Tuning a nanobody against a Croceicoccus BLUF domain

The target is a BLUF domain-containing protein from Croceicoccus, possibly just one domain of it. The site in question combines helices, neighbouring loops and a few strand residues.

Target sequence: MSKFDRRDRVRQLLYTSKAVAGIVERDVRMIVGASQYRNSLDRITGILLFDGLRFMQFIEGSDVAVSSLMDRLYADVRHREVIVMHDAAAERRSFPIWSMRWVHLDNAHDARRHTITRMVPGTIDPGVRDQFYGFVAPG

Starting nanobody: QVQLQESGGGLVQAGGSLRLSCAASGSTVSDYTMGWYRQAPGKQRELVAVIFTEGTSYADSVKGRFTISRDNAKNTVYLQMDSLRPEDTAVYYCNALTPELFGDNYWGQGTQVTVSS

Structure prediction before any mutation:
Amino acid sequence: MSKFDRRDRVRQLLYTSKAVAGIVERDVRMIVGASQYRNSLDRITGILLFDGLRFMQFIEGSDVAVSSLMDRLYADVRHREVIVMHDAAAERRSFPIWSMRWVHLDNAHDARRHTITRMVPGTIDPGVRDQFYGFVAPG
Amino acid sequence: QVQLQESGGGLVQAGGSLRLSCAASGSTVSDYTMGWYRQAPGKQRELVAVIFTEGTSYADSVKGRFTISRDNAKNTVYLQMDSLRPEDTAVYYCNALTPELFGDNYWGQGTQVTVSS
């Protein structure tokens, strides 16, 4: 079987949004914990960043799974002002080991760039990588 | 899977108070995001208040006057509405959002609140 089997192709989506006022870090942690079983069943992988005010999430899975998830994304009262920044097919997953990695960005801005470099695979789409660095940039 | 039943609506004079209840059945909602929405005639439905596992959030128009709370032993969410004004007149809906990211929403049938001057 070839290394790049077409049956392994995925849709990759990146969005940012604003957390609603009043949500706290523990609420987000509970949401992430509750999501793991459903993401495993749907074979959804990726990474979710939270900086206390905003989310950025990279989502990958089948077209059907990602489309279904996006419909629910716009209906979710826990965030607002959703902006989709990337939506494309890819030949393979960037996060094959994790269902959805959770990263709370609670450190100084300089340390956040290092966190992105460590947590985001170097093989990710360059435009997506630039968006992750933009998310953690000062100002 | 979850069914929501609102109660506590009615007619009240301006300045008065009401407490709305939303009883959930079919599932335990202690880790759900629960909310109250309202819709006045000819207007779009708007968020009034939401309660997460620990945090709460309120529409600016009700902040300081309304309080959302939950009683997990009774599987019930409340909206205490104080200092009511005629502009609070609406059908009030309970909403339950399952805890996972991008969960499922469930809605109650609504309860009418009418505030007279």

Numbering is sequential along each chain, with no antibody scheme. The structures are predicted, and every binding verdict is computed from their interfaces rather than measured. Each design modifies the best one so far, which I call the working design.

The first design makes the CDR3 swaps L101Y and F102G. Neither old residue has contacts to report, because the starting nanobody has no reliable pose. Carrying these swaps, the binder is predicted to bind far better, and it becomes the working design. Its Tyr101 nestles among target Ile31, Ser35, Leu48, Gln57, Leu69 and Leu73, hydrogen bonding to Asn39 and Gln57 and, through its backbone, to Ser35. The backbone of binder Gly102 bonds to target Arg72 and Asp76. Plausibly tyrosine suits this partly polar pocket while glycine lets the loop lie close.

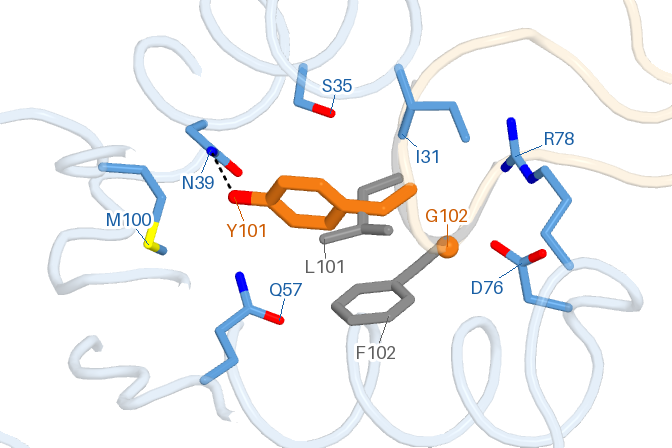
L101Y and F102G near target Ile31, Ser35, Gln57 and Asp76, with old side chains gray, new ones orange and target residues blue. The close-ups each come from a single predicted structure, whose polar contacts are dashed; the text counts only contacts that most of the models share.

Next come P99Y and G103I. Binder Pro99 rests on target Ala34 and bonds through its backbone to Arg78, while binder Gly103 grazes target Arg38, Arg72, Asp76 and Arg78. In silico, affinity declines sharply relative to the working design. No dependable pose remains, so crowding of the loop is only a guess.

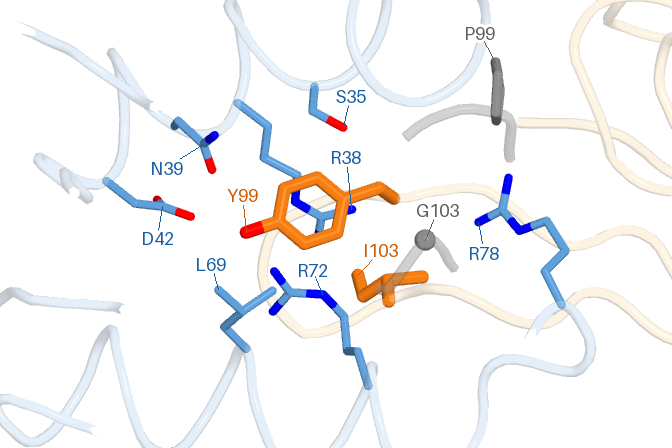
P99Y and G103I laid onto the earlier pose, near target Arg38, Arg72 and Arg78.

G102F and G103E replace both of those glycines, the first bonded to target Arg72 and Asp76, the second hardly in contact. If they are applied, predicted binding drops steeply. The pose becomes uncertain, perhaps because the turn needs glycine's small size and backbone freedom.

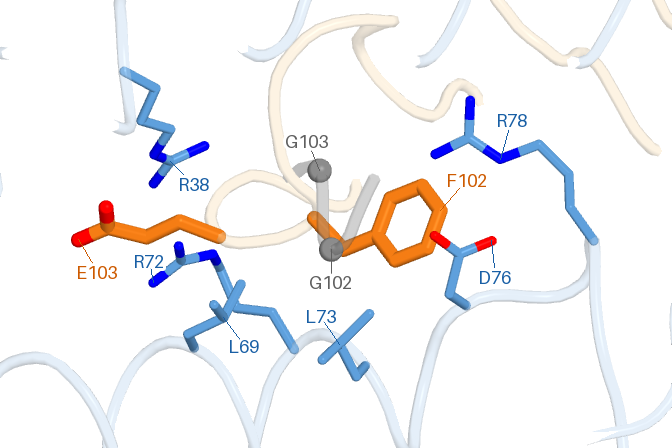
G102F and G103E laid onto the earlier pose, near target Arg72 and Asp76.

T53Y changes a CDR2 threonine whose backbone bonds to target Asp27, and D104E lengthens an aspartate paired with target Arg38. With both, the binder is predicted to bind worse. Both interactions survive and Tyr53 adds contacts with target Arg26 and Met30, but packing elsewhere against target Gly22, Val77 and Arg78 is lost. The local gain may come at the price of a shifted fit.

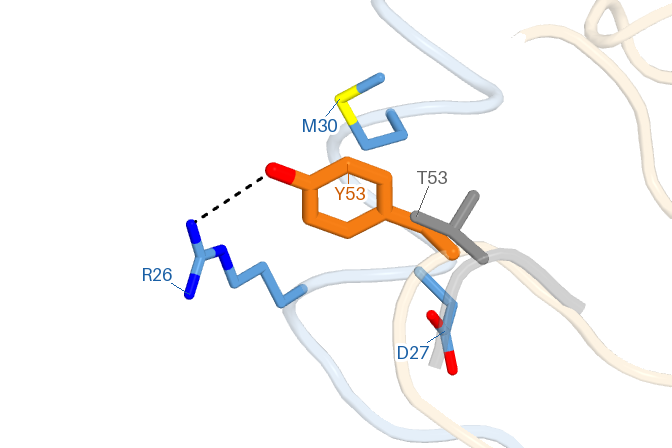
T53Y beside target Arg26, Asp27 and Met30.

T33D replaces a CDR1 threonine lying against target Arg78, and D104Y replaces the partner of target Arg38. The variant's computed affinity falls a long way, and it has no trustworthy pose. Tyrosine cannot make the salt bridge, which may contribute, though either swap could be responsible.

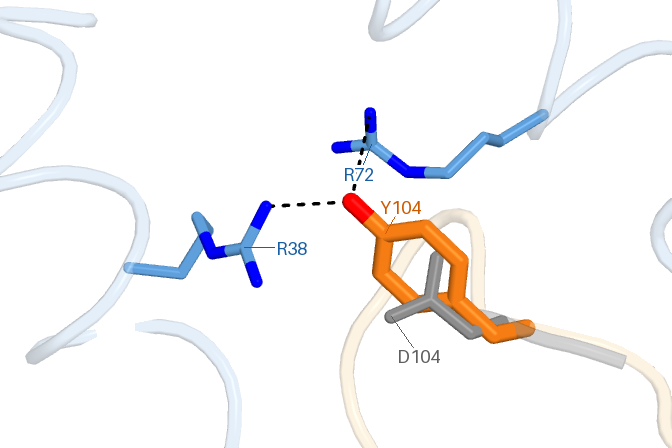
D104Y beside target Arg38 and Arg72.

L97G and P99T alter a leucine lying on target Asp76 and Arg78 and the proline on target Ala34. Apply them and binding is expected to go far down. The model cannot place the binder with confidence; removing leucine's side chain might both cost packing and loosen CDR3.

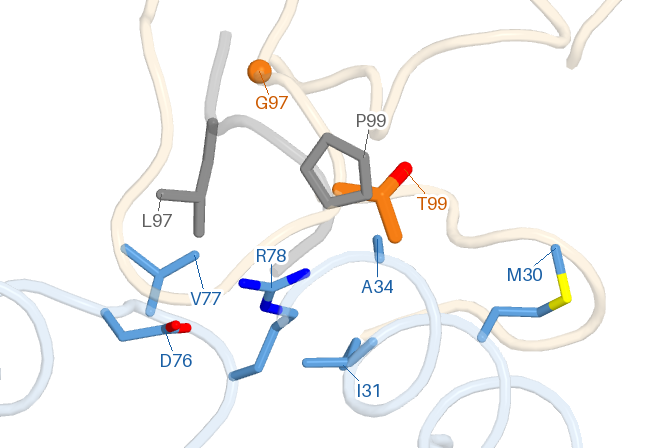
L97G and P99T near target Ala34, Asp76 and Arg78.

F52Y adds a hydroxyl to a CDR2 ring that contacts target Val20, Gly22, Ile23, Asp27 and Arg78, while Y101G removes the tyrosine in the pocket. Carrying this pair, the binder is modelled as binding far worse, with no settled pose. An emptied pocket is a likely cause, but the hydroxyl may matter too.

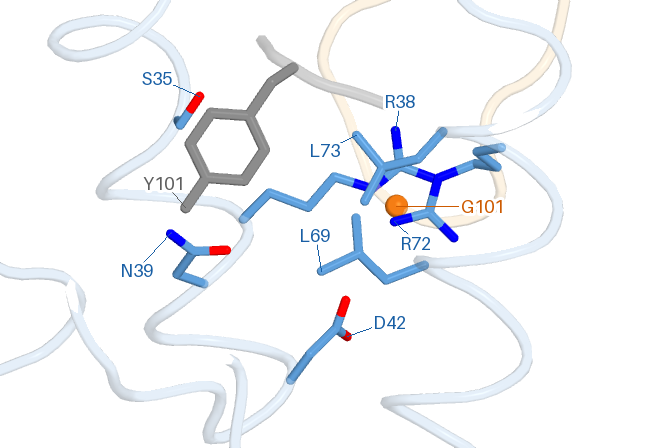
Y101G laid onto the earlier pose, near target Ser35, Asn39, Leu69 and Leu73.

T98S and E100M change two residues whose backbones bond to target Arg78. Binder Glu100 also lies along target Ala34, Ser35 and Arg38, forming a salt bridge with the last. In silico, affinity declines greatly, and no convincing pose emerges. Methionine offers similar length without the charge, so the missing bridge is a suspect.

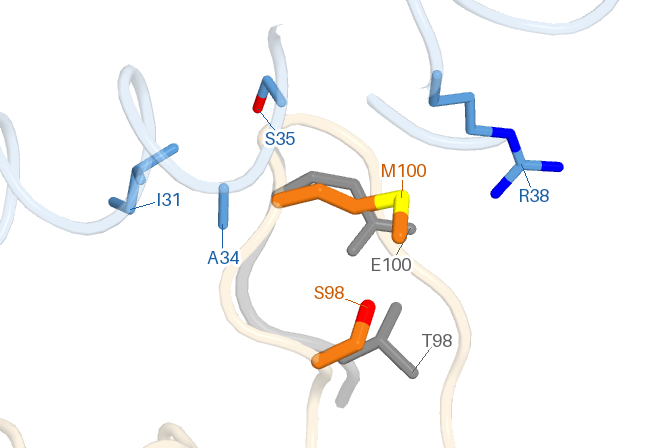
T98S and E100M near target Ala34, Ser35 and Arg38.

V50I enlarges a valine that just brushes target Val77, and E100I replaces that same bridging glutamate. If these are made, predicted binding goes down markedly. Binder Ile50 still only brushes its neighbour, and Ile100 keeps the packing and backbone bond but not the salt bridge. That again suggests the charge matters, although other contacts shift as well.

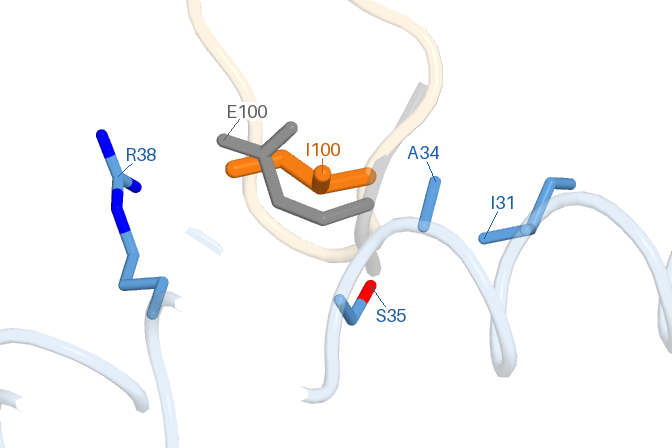
E100I beside target Ala34, Ser35 and Arg38.

D31G removes a CDR1 side chain that skims target Met30, and S57P replaces a CDR2 serine hydrogen bonded to the backbone of target Ala21. With these, the binder is predicted to bind much worse. Its Gly31 has no lasting contact, Pro57 scarcely reaches the target, and Glu54 and Gly55 lose their backbone bonds to target Asp27. Proline cannot donate serine's hydrogen bond and may distort CDR2.

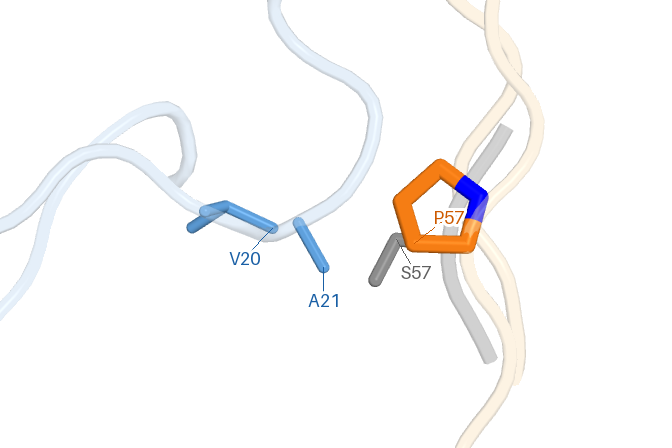
S57P beside target Val20 and Ala21.

P99L and Y101Q exchange the proline on target Ala34 and the pocket tyrosine. In silico, affinity improves, and this becomes the working design. Binder Leu99 keeps the backbone bond to target Arg78, which also gains a hydrogen bond from binder Thr33. The new Gln101 touches target Leu73, hydrogen bonds to Gln57 and makes backbone bonds to Ser35 and Arg72. Much of the ring's packing is gone, so a less constrained loop with better polar contacts may explain the gain. Neither swap can be credited alone.

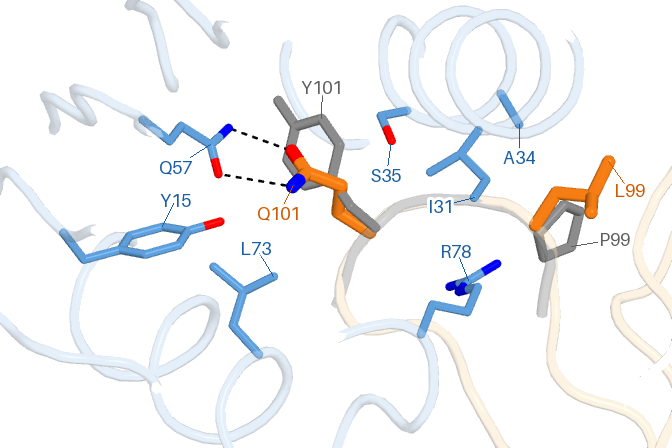
P99L and Y101Q near target Ser35, Gln57, Leu73 and Arg78.

F52M replaces the ring now lying on target Val20, Ile23, Asp27 and Arg78, and S57P replaces the serine bonded to target Ala21. Applied together, they lower predicted binding. Binder Met52 misses target Val20, and Pro57 lies against target Val20, Ala21 and Gly22 without the hydrogen bond. The new packing apparently does not repay those losses.

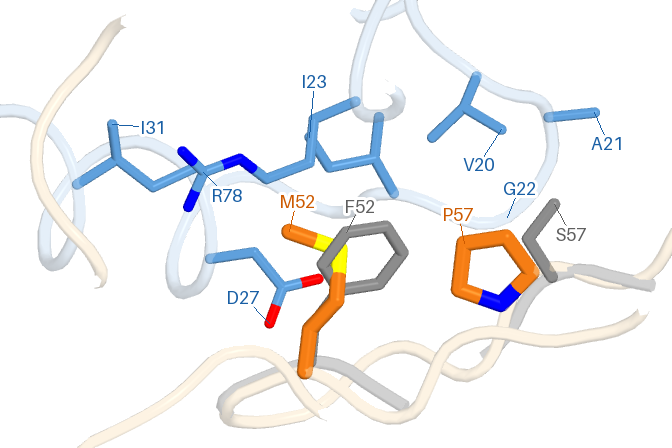
F52M and S57P near target Val20, Ala21, Ile23 and Arg78.

L99Y and Q101Y put rings in place of the leucine bonded to target Arg78 and the glutamine bonded to target Gln57. Carrying both, the binder is expected to bind worse. Its Tyr99 reaches target Met30 and Ile31, and Tyr101 fills the pocket and bonds to target Asn39, but the bonds from that position to target Gln57 and Arg72 disappear. CDR2 contacts also rearrange, suggesting that the bulk changes how the binder sits.

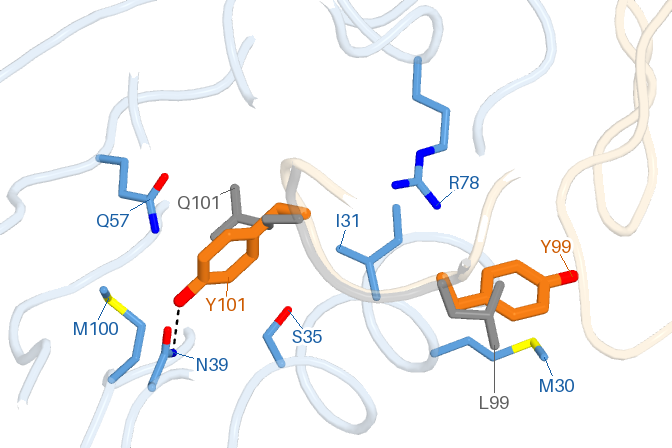
L99Y and Q101Y near target Met30, Ile31, Asn39 and Gln57.

T56G trims a threonine in light contact with target Ala21 and Gly22, and G102Y replaces the glycine bonded to target Arg72 and Asp76. Computed affinity declines steeply. Binder Tyr102 meets target Arg38, Asn39 and Leu69, but glycine's backbone bonds vanish, as do those from binder Glu54, Gly55 and Thr98. As with phenylalanine here, a ring probably displaces the loop.

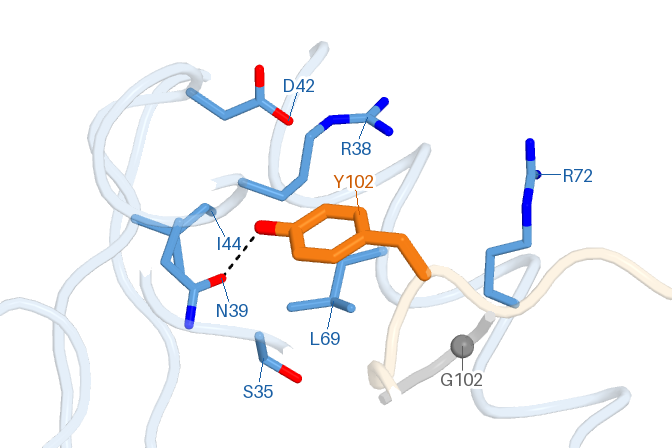
G102Y near target Arg38, Asn39, Leu69 and Arg72.

F52Y, on the ring between target Val20 and Arg78, now comes with E54I, replacing a glutamate that touches target Val24 and Arg26 and bonds through its backbone to Asp27. If both are applied, predicted binding goes far down. Binder Tyr52 keeps the ring's contacts and adds target Gly22, Ile54 loses target Val24, and binder Gln101 loses its bond to target Arg72. These modest changes do not readily explain so large a fall.

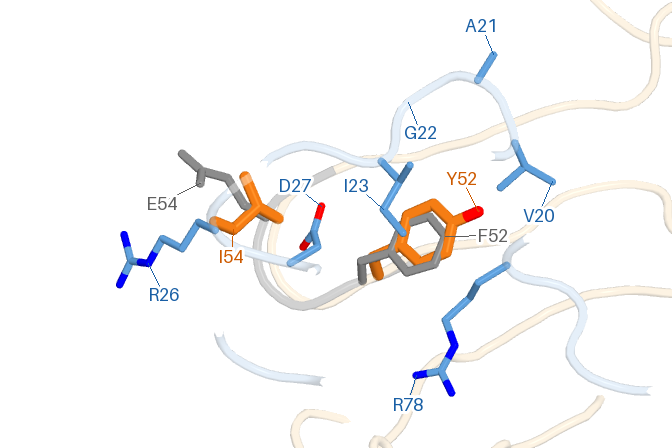
F52Y and E54I near target Val20, Arg26, Asp27 and Arg78.

The best design overall carries P99L, L101Q and F102G relative to the start. It has a confidently modelled interface and is predicted to bind far better than the starting nanobody.

Final sequence: QVQLQESGGGLVQAGGSLRLSCAASGSTVSDYTMGWYRQAPGKQRELVAVIFTEGTSYADSVKGRFTISRDNAKNTVYLQMDSLRPEDTAVYYCNALTLEQGGDNYWGQGTQVTVSS

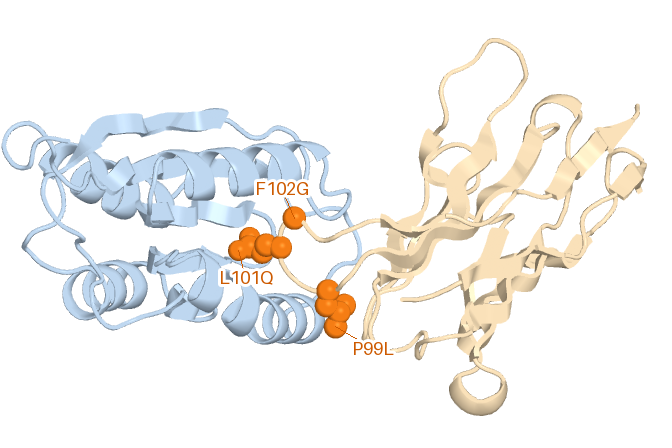
The final complex, with the target pale blue, the binder pale orange and side chains that differ from the start as orange spheres.

Against this target, the predictions favor a CDR3 that lays its backbone against the surface, with binder positions 98 to 100 bonding to target Arg78 and binder Gly102 to target Arg72 and Asp76. They favor a hydrogen bonding side chain in the pocket at 101, best as glutamine alongside Leu99, and the binder's acids Glu100 and Asp104 facing target Arg38. Binder Thr33, Phe52 and Leu97 pack around target Arg78, the backbone at binder 53 to 55 holds target Asp27, and the hydroxyl of binder Ser57 reaches target Ala21.

They disfavor rings at 102, replacing Gly103, hydrophobic substitutes for Glu100, glycine at 97 or 101, proline at 57, and extra packing bought at the cost of hydrogen bonds. Since the swaps all come in pairs, each single-position preference remains an inference.